# Antibody mutations against archaeal ribonuclease P protein component 1

The target was ribonuclease P protein component 1, from Archaea.

Target sequence: MITAKNLKKHELIGLEAEIITSNNEDLVGLKGKIVDETRNLIVLETKKGEKKILKKEATFKIKIQDEEVRVDGNVLVGRPEERIKK

Starting antibody Fv (heavy chain H: and light chain L:, each numbered sequentially; target residues take no prefix): VH: QVQLKESGPGLVAPSQSLSITCTVSGFPLSKLGVHWVRQPPGKGLEWLGMMQRTGDTDYNSALKSRLSISKDNSKSQVFLKMNSLQTDDTAMYYCASNIPYESSGMAYWGQGTSVTVSS VL: DIVMTQSPSSLAMSVGQKVTMNCKSSQSLFDKAFNNNFLAWYQQKPGQSPKLLIYFASTRYSGVPDRFIGSGSGTDFTLTISSVEAEDLADYFCQQLFGDDYTFGGGTKVEIK

Folding the sequences together gives this model.
């Protein structure tokens, strides 16, 4: 079960996310479903298309079940199997 | 490449429901957004809604209470259901797909299927 | 709900003439996250399905001839046919893909003399 505490160790694909802060102000407020991730990127699918977001340059609001979790993208760097080891 | 084909009932009685199937070939449906658009005879185009590749749906706000869009990725089919048809729902019904991974425009269109609502 | 207004509703031109048609939206179609205007143009020849001409206001879709030119930004958009040909007889529609509903304009009918 995904919780706010274990989210940083969890696979992110399928989760809804919104960009809350970013080094690129133009991305703030962008929301969608995470359809892929790499070591350094989250790929959001939005109604307007796909957007690749550098994890380290943003904070995200991620929807899990009935709540939303705010997470610094720096703690999400790495693929899920790497994050589990941290 | 991406090819779409609509299949519908042709004639529907007023107050009944419309069901149309869009069959997609040449590209995986799981990677496409699919839209429904209608055009009454001699009139313009009206967007009805879409099935995003993620499974999320969006509907024309004026018609939302009567519309349902679903899909089956394994059959490569998208379904449109519209309830409570009236004569002004008579139109050509199209399914269309965006350029993969973008919502920049509907690049691929079916030939359309004609629906007449008449007693 | 974003209203799209096209003008003129119809026009007739001789082969070789420049055709200009306009599309105006009730609010800006520019999305800063994508750095693009979410405006498309379609051609519909008699008895055929619509065909994508232009997306992102000014990008020609693959296979569309160079004579079709999309321009504009924000709320005001133009489709130009620089030198119209007989096969350009069609209805032309703009569509916004910015808002919650992806509304079309009412269309411009182009006739060739």
């Amino acid at each position: 079960m995904i919780t706010a505490k274990n989210l940083k160790k969890h696979e992110l694909i399928g989760l809804e996310a919104e960009i809350i802060t970013s080094n690129n102000e133009d991305l703030v407020g962008l929301k969608g479903k995470i359809v892929d991730e790499t070591r350094n990127l989250i790929v959001l699918e939005t109604k307007k298309g796909e957007k690749k977001i550098l994890k380290k340059e943003a904070t995200f609001k991620i929807k899990i079940q009935d709540e939303e979790v705010r997470v610094d993208g720096n703690v999400l760097v790495g693929r899920p199997e790497e994050r589990i080891k941290k | 490449q991406v090819q779409l084909k609509e299949s519908g009932p042709g004639l529907v009685a007023p107050s009944q429901s419309l069901s149309i199937t869009c069959t997609v070939s040449g590209f995986p449906l799981s990677k496409l957004g699919v839209h429904w658009v209608r055009q009454p005879p001699g009139k313009g185009l009206e967007w009805l809604g879409m099935m995003q590749r993620t499974g999320d749906t969006d509907y024309n706000s004026a018609l939302k209470s009567r519309l349902s869009i679903s899909k089956d990725n394994s059959k490569s089919q998208v379904f449109l259901k519209m309830n409570s048809l009236q004569t002004d729902d008579t139109a050509m019904y199209y399914c269309a797909s965006n350029i993969p991974y973008e919502s920049s425009g509907m690049a691929y269109w079916g030939q359309g299927t004609s629906v007449t609502v008449s007693s | 709900d974003i209203v799209m207004t096209q003008s003129p509703s119809s026009l007739a031109m001789s082969v070789g003439q420049k055709v200009t048609m306009n599309c105006k939206s009730s609010q800006s179609l520019f999305d800063k996250a994508f750095n693009n205007n979410f405006l498309a143009w379609y051609q519909q020849k008699p008895g055929q399905s619509p065909k994508l001409l232009i997306y992102f206001a000014s990008t020609r879709y693959s296979g569309v001839p160079d004579r079709f030119i999309g321009s504009g930004s924000g709320t005001d958009f133009t489709l130009t046919i620089s030198s119209v040909e007989a096969e350009d007889l069609a209805d032309y529609f703009c569509q916004q893909l910015f808002g919650d509903d992806y509304t079309f304009g009412g269309g411009t009918k182009v006739e060739i003399k």

All structures and binding effects here are model predictions, and experiments might show something different.

## The heavy-chain loops

The first mutant, H:G33->W, was predicted to bind about as well as the starting design. Glycine at this CDR-H1 position had no steady contact with the target. Tryptophan hydrogen-bonded to E45 and lay against E45, T46, K47 and G49, while H:M50 lost its contact with K47. The added surface brought no net benefit, and the starting design remained the parent.

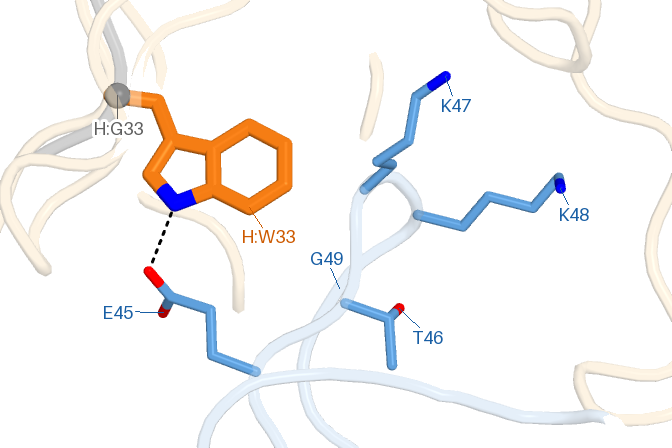
H:G33->W beside target residues E45 to G49, with the old side chain in gray, the new one in orange and the target's residues in blue. Throughout, dashed lines are the polar contacts of just the one model drawn; the discussion ignores those that don't recur across predictions.

H:G105->A, in CDR-H3, was predicted to improve binding. Neither residue made steady contact with the target, so the contacts did not explain the gain. Alanine allows fewer backbone conformations than glycine and may have steadied the loop. This mutant became the parent.

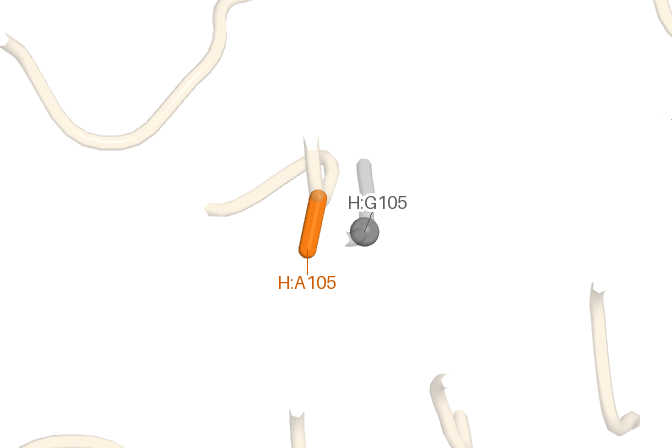
H:G105->A, with no target residue close enough to be drawn.

For H:R53->Y, in CDR-H2, the predicted effect was negative. Arginine had rested against V35 and E45 and formed salt bridges with E45 and E50. The tyrosine could not be placed reliably, leaving its contacts uncertain, but removing a positive charge beside these glutamates was a plausible cost. The parent kept its arginine.

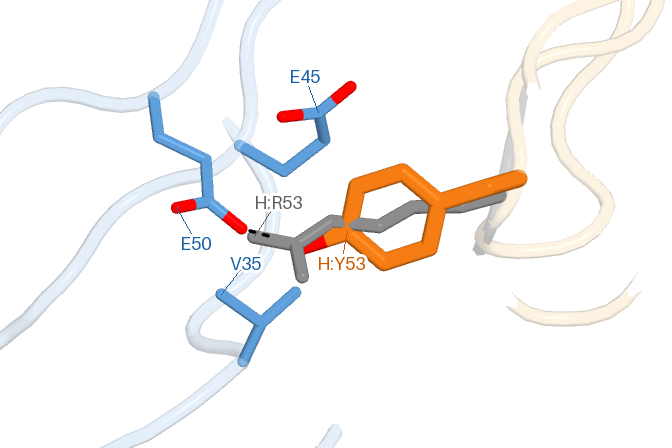
H:R53->Y with target residues V35, E45 and E50.

Together, H:G33->W and H:T54->S were predicted to bind far more tightly than the parent. Tryptophan again filled the space by E45, K47 and G49 and hydrogen-bonded to E45. Threonine at H:54 had leaned on K33 and E45, whereas the smaller serine made both backbone and side-chain hydrogen bonds to E45.

The neighbors shifted too. H:Q52 met E45 and hydrogen-bonded to the T46 backbone, H:R53 gave up its salt bridge with E45 and gained a hydrogen bond to the V35 backbone, and H:M50 left K47. CDR-H2 may have settled more snugly against the target's strands. Tryptophan alone had been neutral in the starting design, but serine was never tested alone, so its own effect could not be separated from cooperation. Both mutations entered the parent.

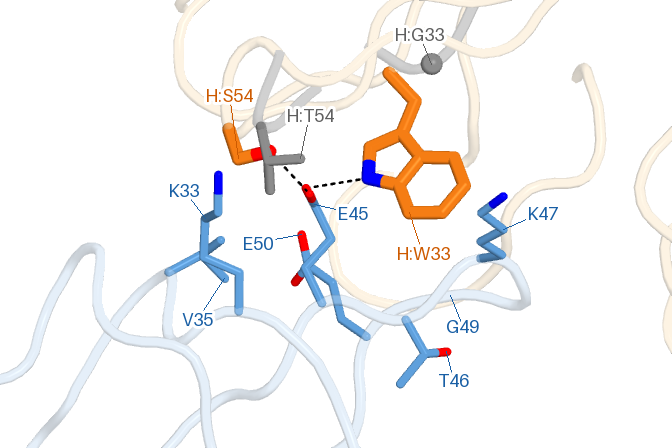
H:G33->W and H:T54->S with target residues K33, V35, E45, T46, K47, G49 and E50.

## The target's lysines and D26

L:D31->N was predicted to impair binding. This CDR-L1 aspartate had sat against K48, in a target loop, and formed a salt bridge with it. Asparagine, similar in size but uncharged, only grazed the lysine, and L:F98 lost its K48 contact as well. H:Y101 gained contacts with D36, V43 and E50, evidently without compensating. The charge appeared to matter, and aspartate stayed.

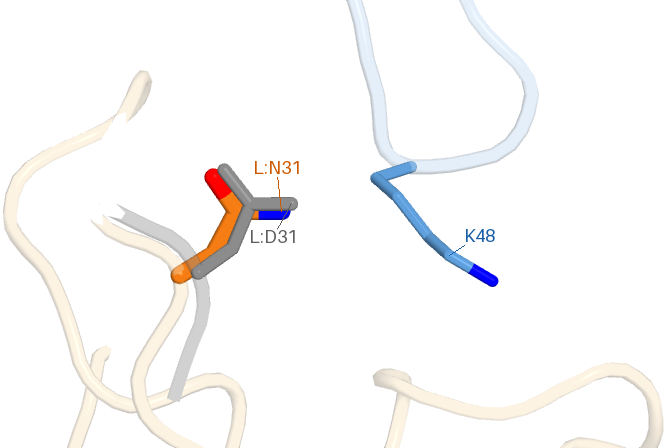
L:D31->N next to target residue K48.

H:D56->H left predicted binding about the same. The CDR-H2 aspartate had formed a salt bridge with K33 but also lay near the like-charged E45, and histidine made no steady contact. Losing an attraction and a repulsion together may have evened out. Among other shifts, H:W33 moved its hydrogen bond from E45 to E50. The mutation was not kept.

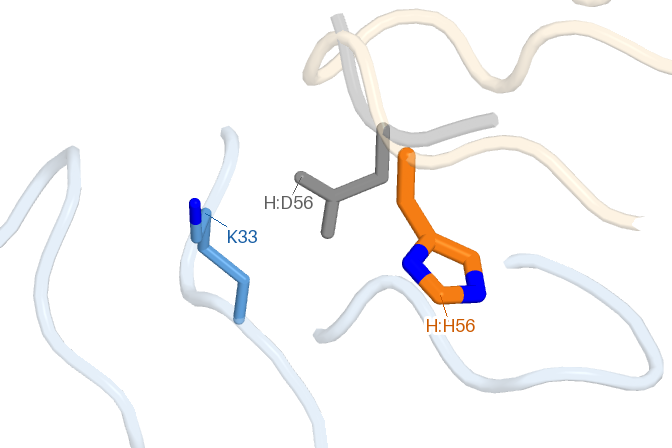
H:D56->H near target residue K33.

With L:F98->Y, in CDR-L3, the predicted effect was neutral. Both rings lay against K48, and the added hydroxyl found no hydrogen-bond partner on the target. Either ring seemed able to cover the lysine's hydrocarbon stem, and the parent was unchanged.

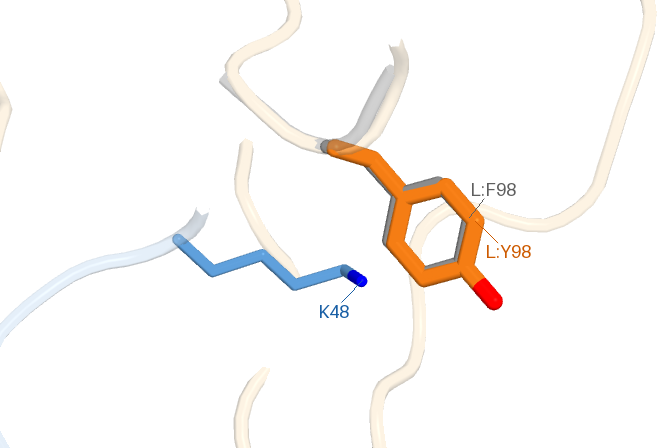
L:F98->Y alongside target residue K48.

L:K32->R was predicted to bind no better or worse than the parent. The CDR-L1 lysine had only brushed D26, in a target helix, while arginine made fuller contact and formed a salt bridge. Such a pair may gain little because both charges must shed water to form it. Lysine was retained.

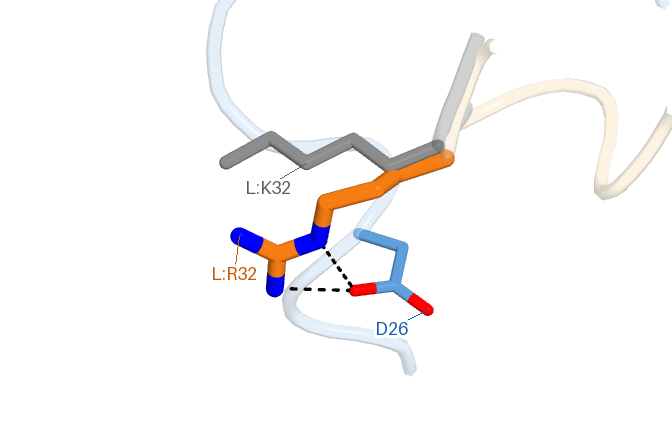
L:K32->R facing target residue D26.

Lengthening a CDR-H2 acid with H:D58->E made little predicted difference. Aspartate and glutamate each touched K47 and formed a salt bridge with it, the flexible lysine presumably accommodating either length. The parent kept aspartate.

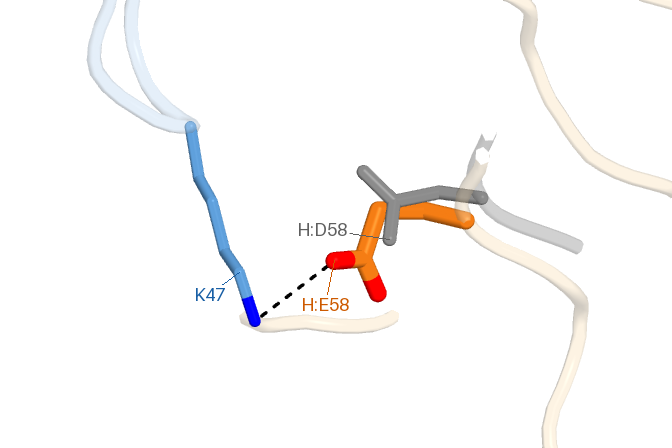
H:D58->E with target residue K47.

## Light-chain aromatics and nearby acids

L:F38->D was predicted to destabilize the complex severely. The CDR-L1 phenylalanine had pressed against K48, but aspartate hardly reached it and formed no salt bridge, although L:F34 gained a contact with E50. An acid might seem a natural partner for lysine, yet this position apparently needed to supply nonpolar surface, and L:D31 already supplied the charge. The mutant was set aside.

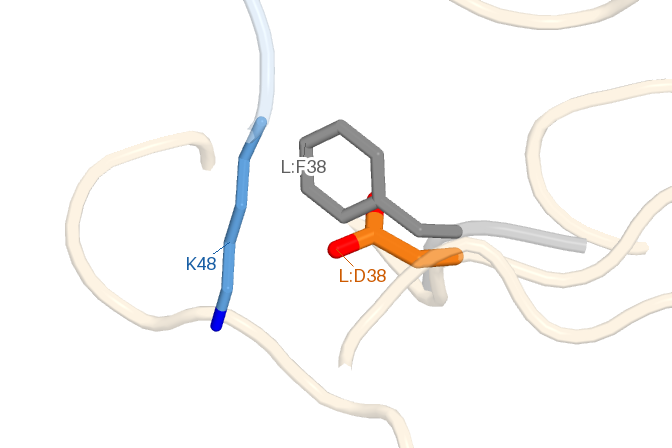
L:F38->D beside target residue K48.

The double mutant combining H:D56->T and L:Y102->D was predicted to bind much like the parent. Threonine gave up the salt bridge with K33 and the repulsion from E45, barely reaching either residue. In CDR-L3, aspartate lost the tyrosine's hydrogen bond to the K47 backbone and made no steady contact of its own. Unless their effects canceled, neither original side chain was essential. Neither mutation was carried forward.

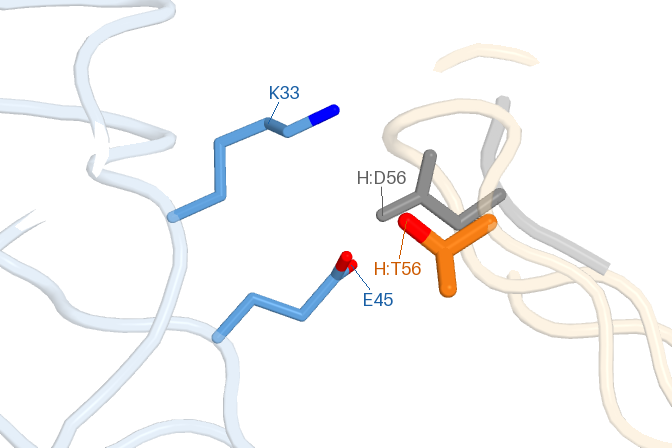
H:D56->T, one of the paired mutations, with target residues K33 and E45.

Combining L:F38->Y with L:D100->W was predicted to make binding far worse. Tyrosine preserved the ring contact with K48 and added a hydrogen bond to K51. Tryptophan lay against K47, which the CDR-L3 aspartate had only skimmed, and L:F34 gained a contact with L30. These added contacts did not explain the loss. A poorly accommodated hydroxyl, the tryptophan's bulk or the removal of an acid near the lysines could each have contributed, so neither mutation could be blamed alone. Both were dropped.

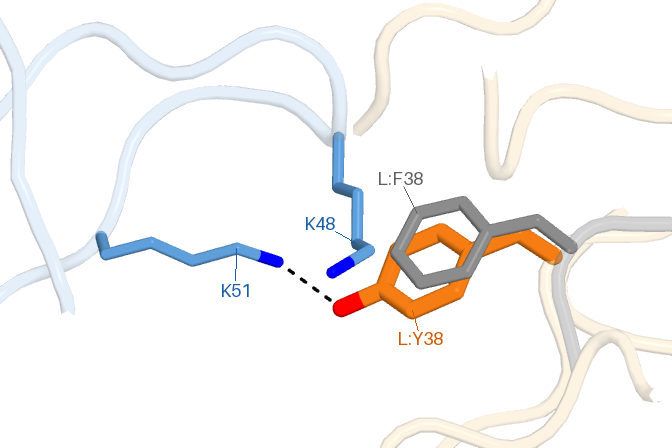
L:F38->Y, one of the paired mutations, with target residues K48 and K51.

L:Y102->E had no clear predicted effect. The hydrogen bond to the K47 backbone disappeared, and glutamate found no steady partner. Elsewhere, H:W33 lost its hydrogen bond to E45, L:F34 left K48 and H:D56 approached the like-charged E16. The tyrosine again looked dispensable, though it stayed in the parent.

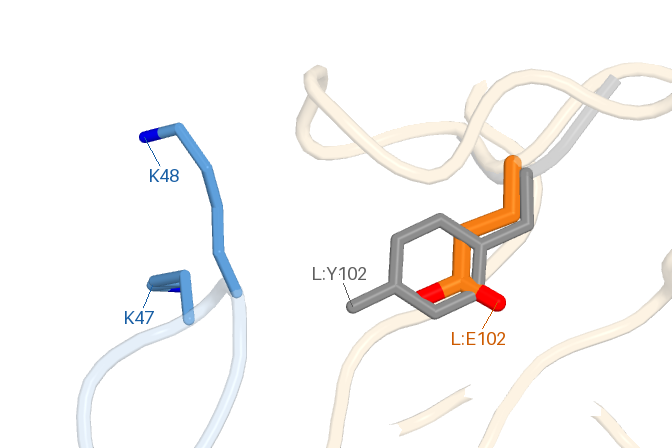
L:Y102->E near target residues K47 and K48.

## CDR-H2 and CDR-L3 around E45 and K47

H:Q52->R was predicted to stabilize the complex. Glutamine had touched E45 and hydrogen-bonded to the T46 backbone. Arginine gave up that bond but stretched along both E45 and K47. H:M50 regained its K47 contact, and H:W33 settled against E50, moving its hydrogen bond there from E45. Arginine formed no salt bridge, so its reach, perhaps helped by a positive charge near the glutamates, was the likelier explanation. This mutant became the parent.

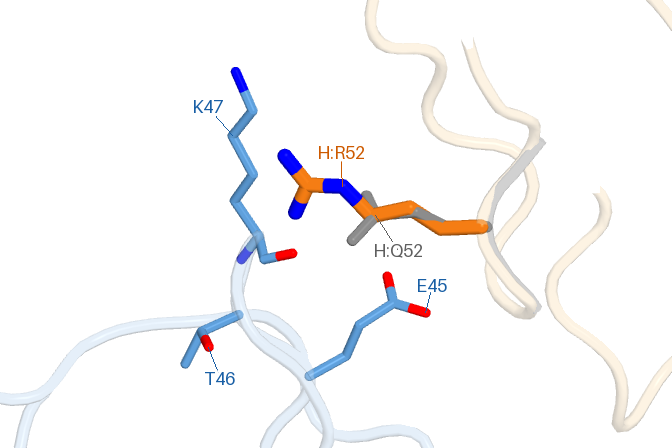
H:Q52->R with target residues E45, T46 and K47.

Tested alone on this parent, L:Y102->D left predicted binding essentially unchanged. Aspartate now formed a salt bridge with K47, replacing the tyrosine's ring contact and its hydrogen bond to that residue's backbone. L:G99 took over from L:D100 in making a backbone hydrogen bond to K47, while H:D58 and L:F34 lost close contact with K47 and K48, respectively. The exchanges appeared to balance, and tyrosine was kept.

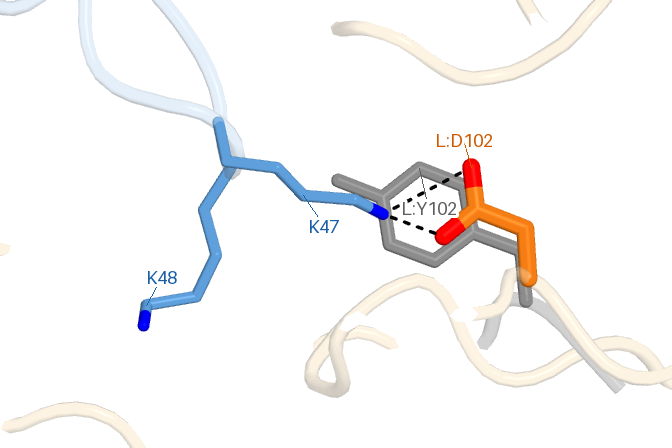
L:Y102->D beside target residues K47 and K48.

The H:R52->L mutant was predicted to bind more weakly. Leucine still touched E45 but no longer reached K47. H:W33 lost its hold on E50, and H:S104 lost a hydrogen bond to the K48 backbone. With glutamine also having fared worse than arginine, the position seemed to favor a long, positively charged side chain. Arginine remained.

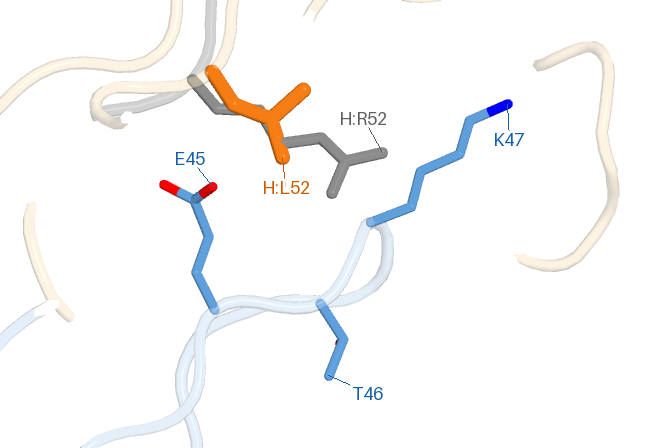
H:R52->L with target residues E45, T46 and K47.

The predicted effect of H:S54->F was negative. Phenylalanine lay against I13, K33 and V35, but the serine's hydrogen bonds to E45 were gone. H:R52 gained a salt bridge with E45, while H:W33 parted from E50 and H:R53 from V35. The bulky ring probably displaced the loop, costing more than its nonpolar contacts returned. It was not adopted.

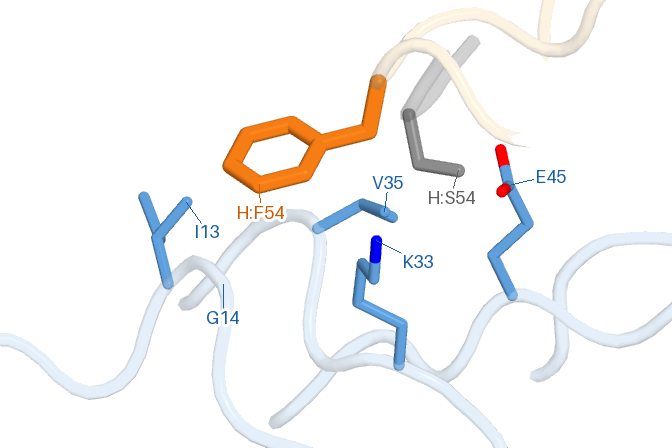
H:S54->F among target residues I13, G14, K33, V35 and E45.

H:S54->D was predicted to impair binding greatly. Aspartate touched K33 and E45 and formed a salt bridge with K33, but it replaced the hydrogen bonds to E45 with a like charge beside that glutamate. H:W33 moved its hydrogen bond back to E45 and lost contact with K47 and E50, while H:Y101 picked up D36 and V43. Repulsion and the lost serine bonds likely outweighed these gains, and serine stayed.

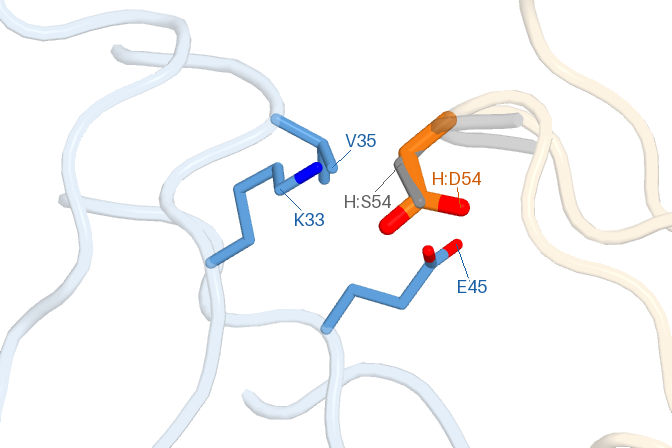
H:S54->D with target residues K33, V35 and E45.

## What the predictions favor at this interface

The best design carried H:G33->W, H:Q52->R, H:T54->S and H:G105->A, with the light chain unchanged. It was predicted to bind far better than the starting design, with a confidently modelled interface.

Final sequences: VH: QVQLKESGPGLVAPSQSLSITCTVSGFPLSKLWVHWVRQPPGKGLEWLGMMRRSGDTDYNSALKSRLSISKDNSKSQVFLKMNSLQTDDTAMYYCASNIPYESSAMAYWGQGTSVTVSS VL: DIVMTQSPSSLAMSVGQKVTMNCKSSQSLFDKAFNNNFLAWYQQKPGQSPKLLIYFASTRYSGVPDRFIGSGSGTDFTLTISSVEAEDLADYFCQQLFGDDYTFGGGTKVEIK

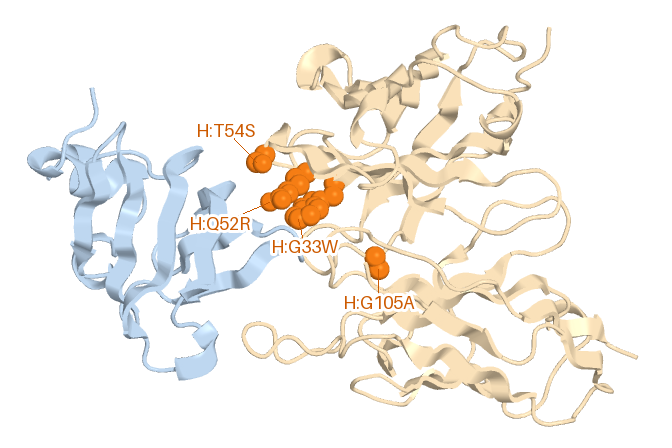
The whole final complex, with the target in pale blue, the antibody in pale orange and the side chains that differ from the start as orange spheres.

The modelled interface centered on the target's stretch from E45 to K51. On its acidic side, around E45 and E50, the predictions favored arginines at H:52 and H:53 and a small, uncharged hydrogen-bonding residue at H:54, with serine there accompanied by tryptophan at H:33. They also favored alanine over glycine at H:105, outside the contact surface.

At K48, the predictions favored an acid at L:31 together with aromatic cover from L:F38 and a ring at L:98. L:F34 also lay along this stretch but was never varied. Around K47, H:58 accepted either acid and L:102 accepted tyrosine or an acid. The substitutions at H:56 and L:32 made little difference.

The changes to avoid, by these predictions, were bulk or negative charge at H:54, loss of either CDR-H2 arginine, neutralizing L:31, an acid at L:38, and tyrosine at L:38 combined with tryptophan at L:100. A new salt bridge or a larger contact surface was not in itself enough to improve predicted binding.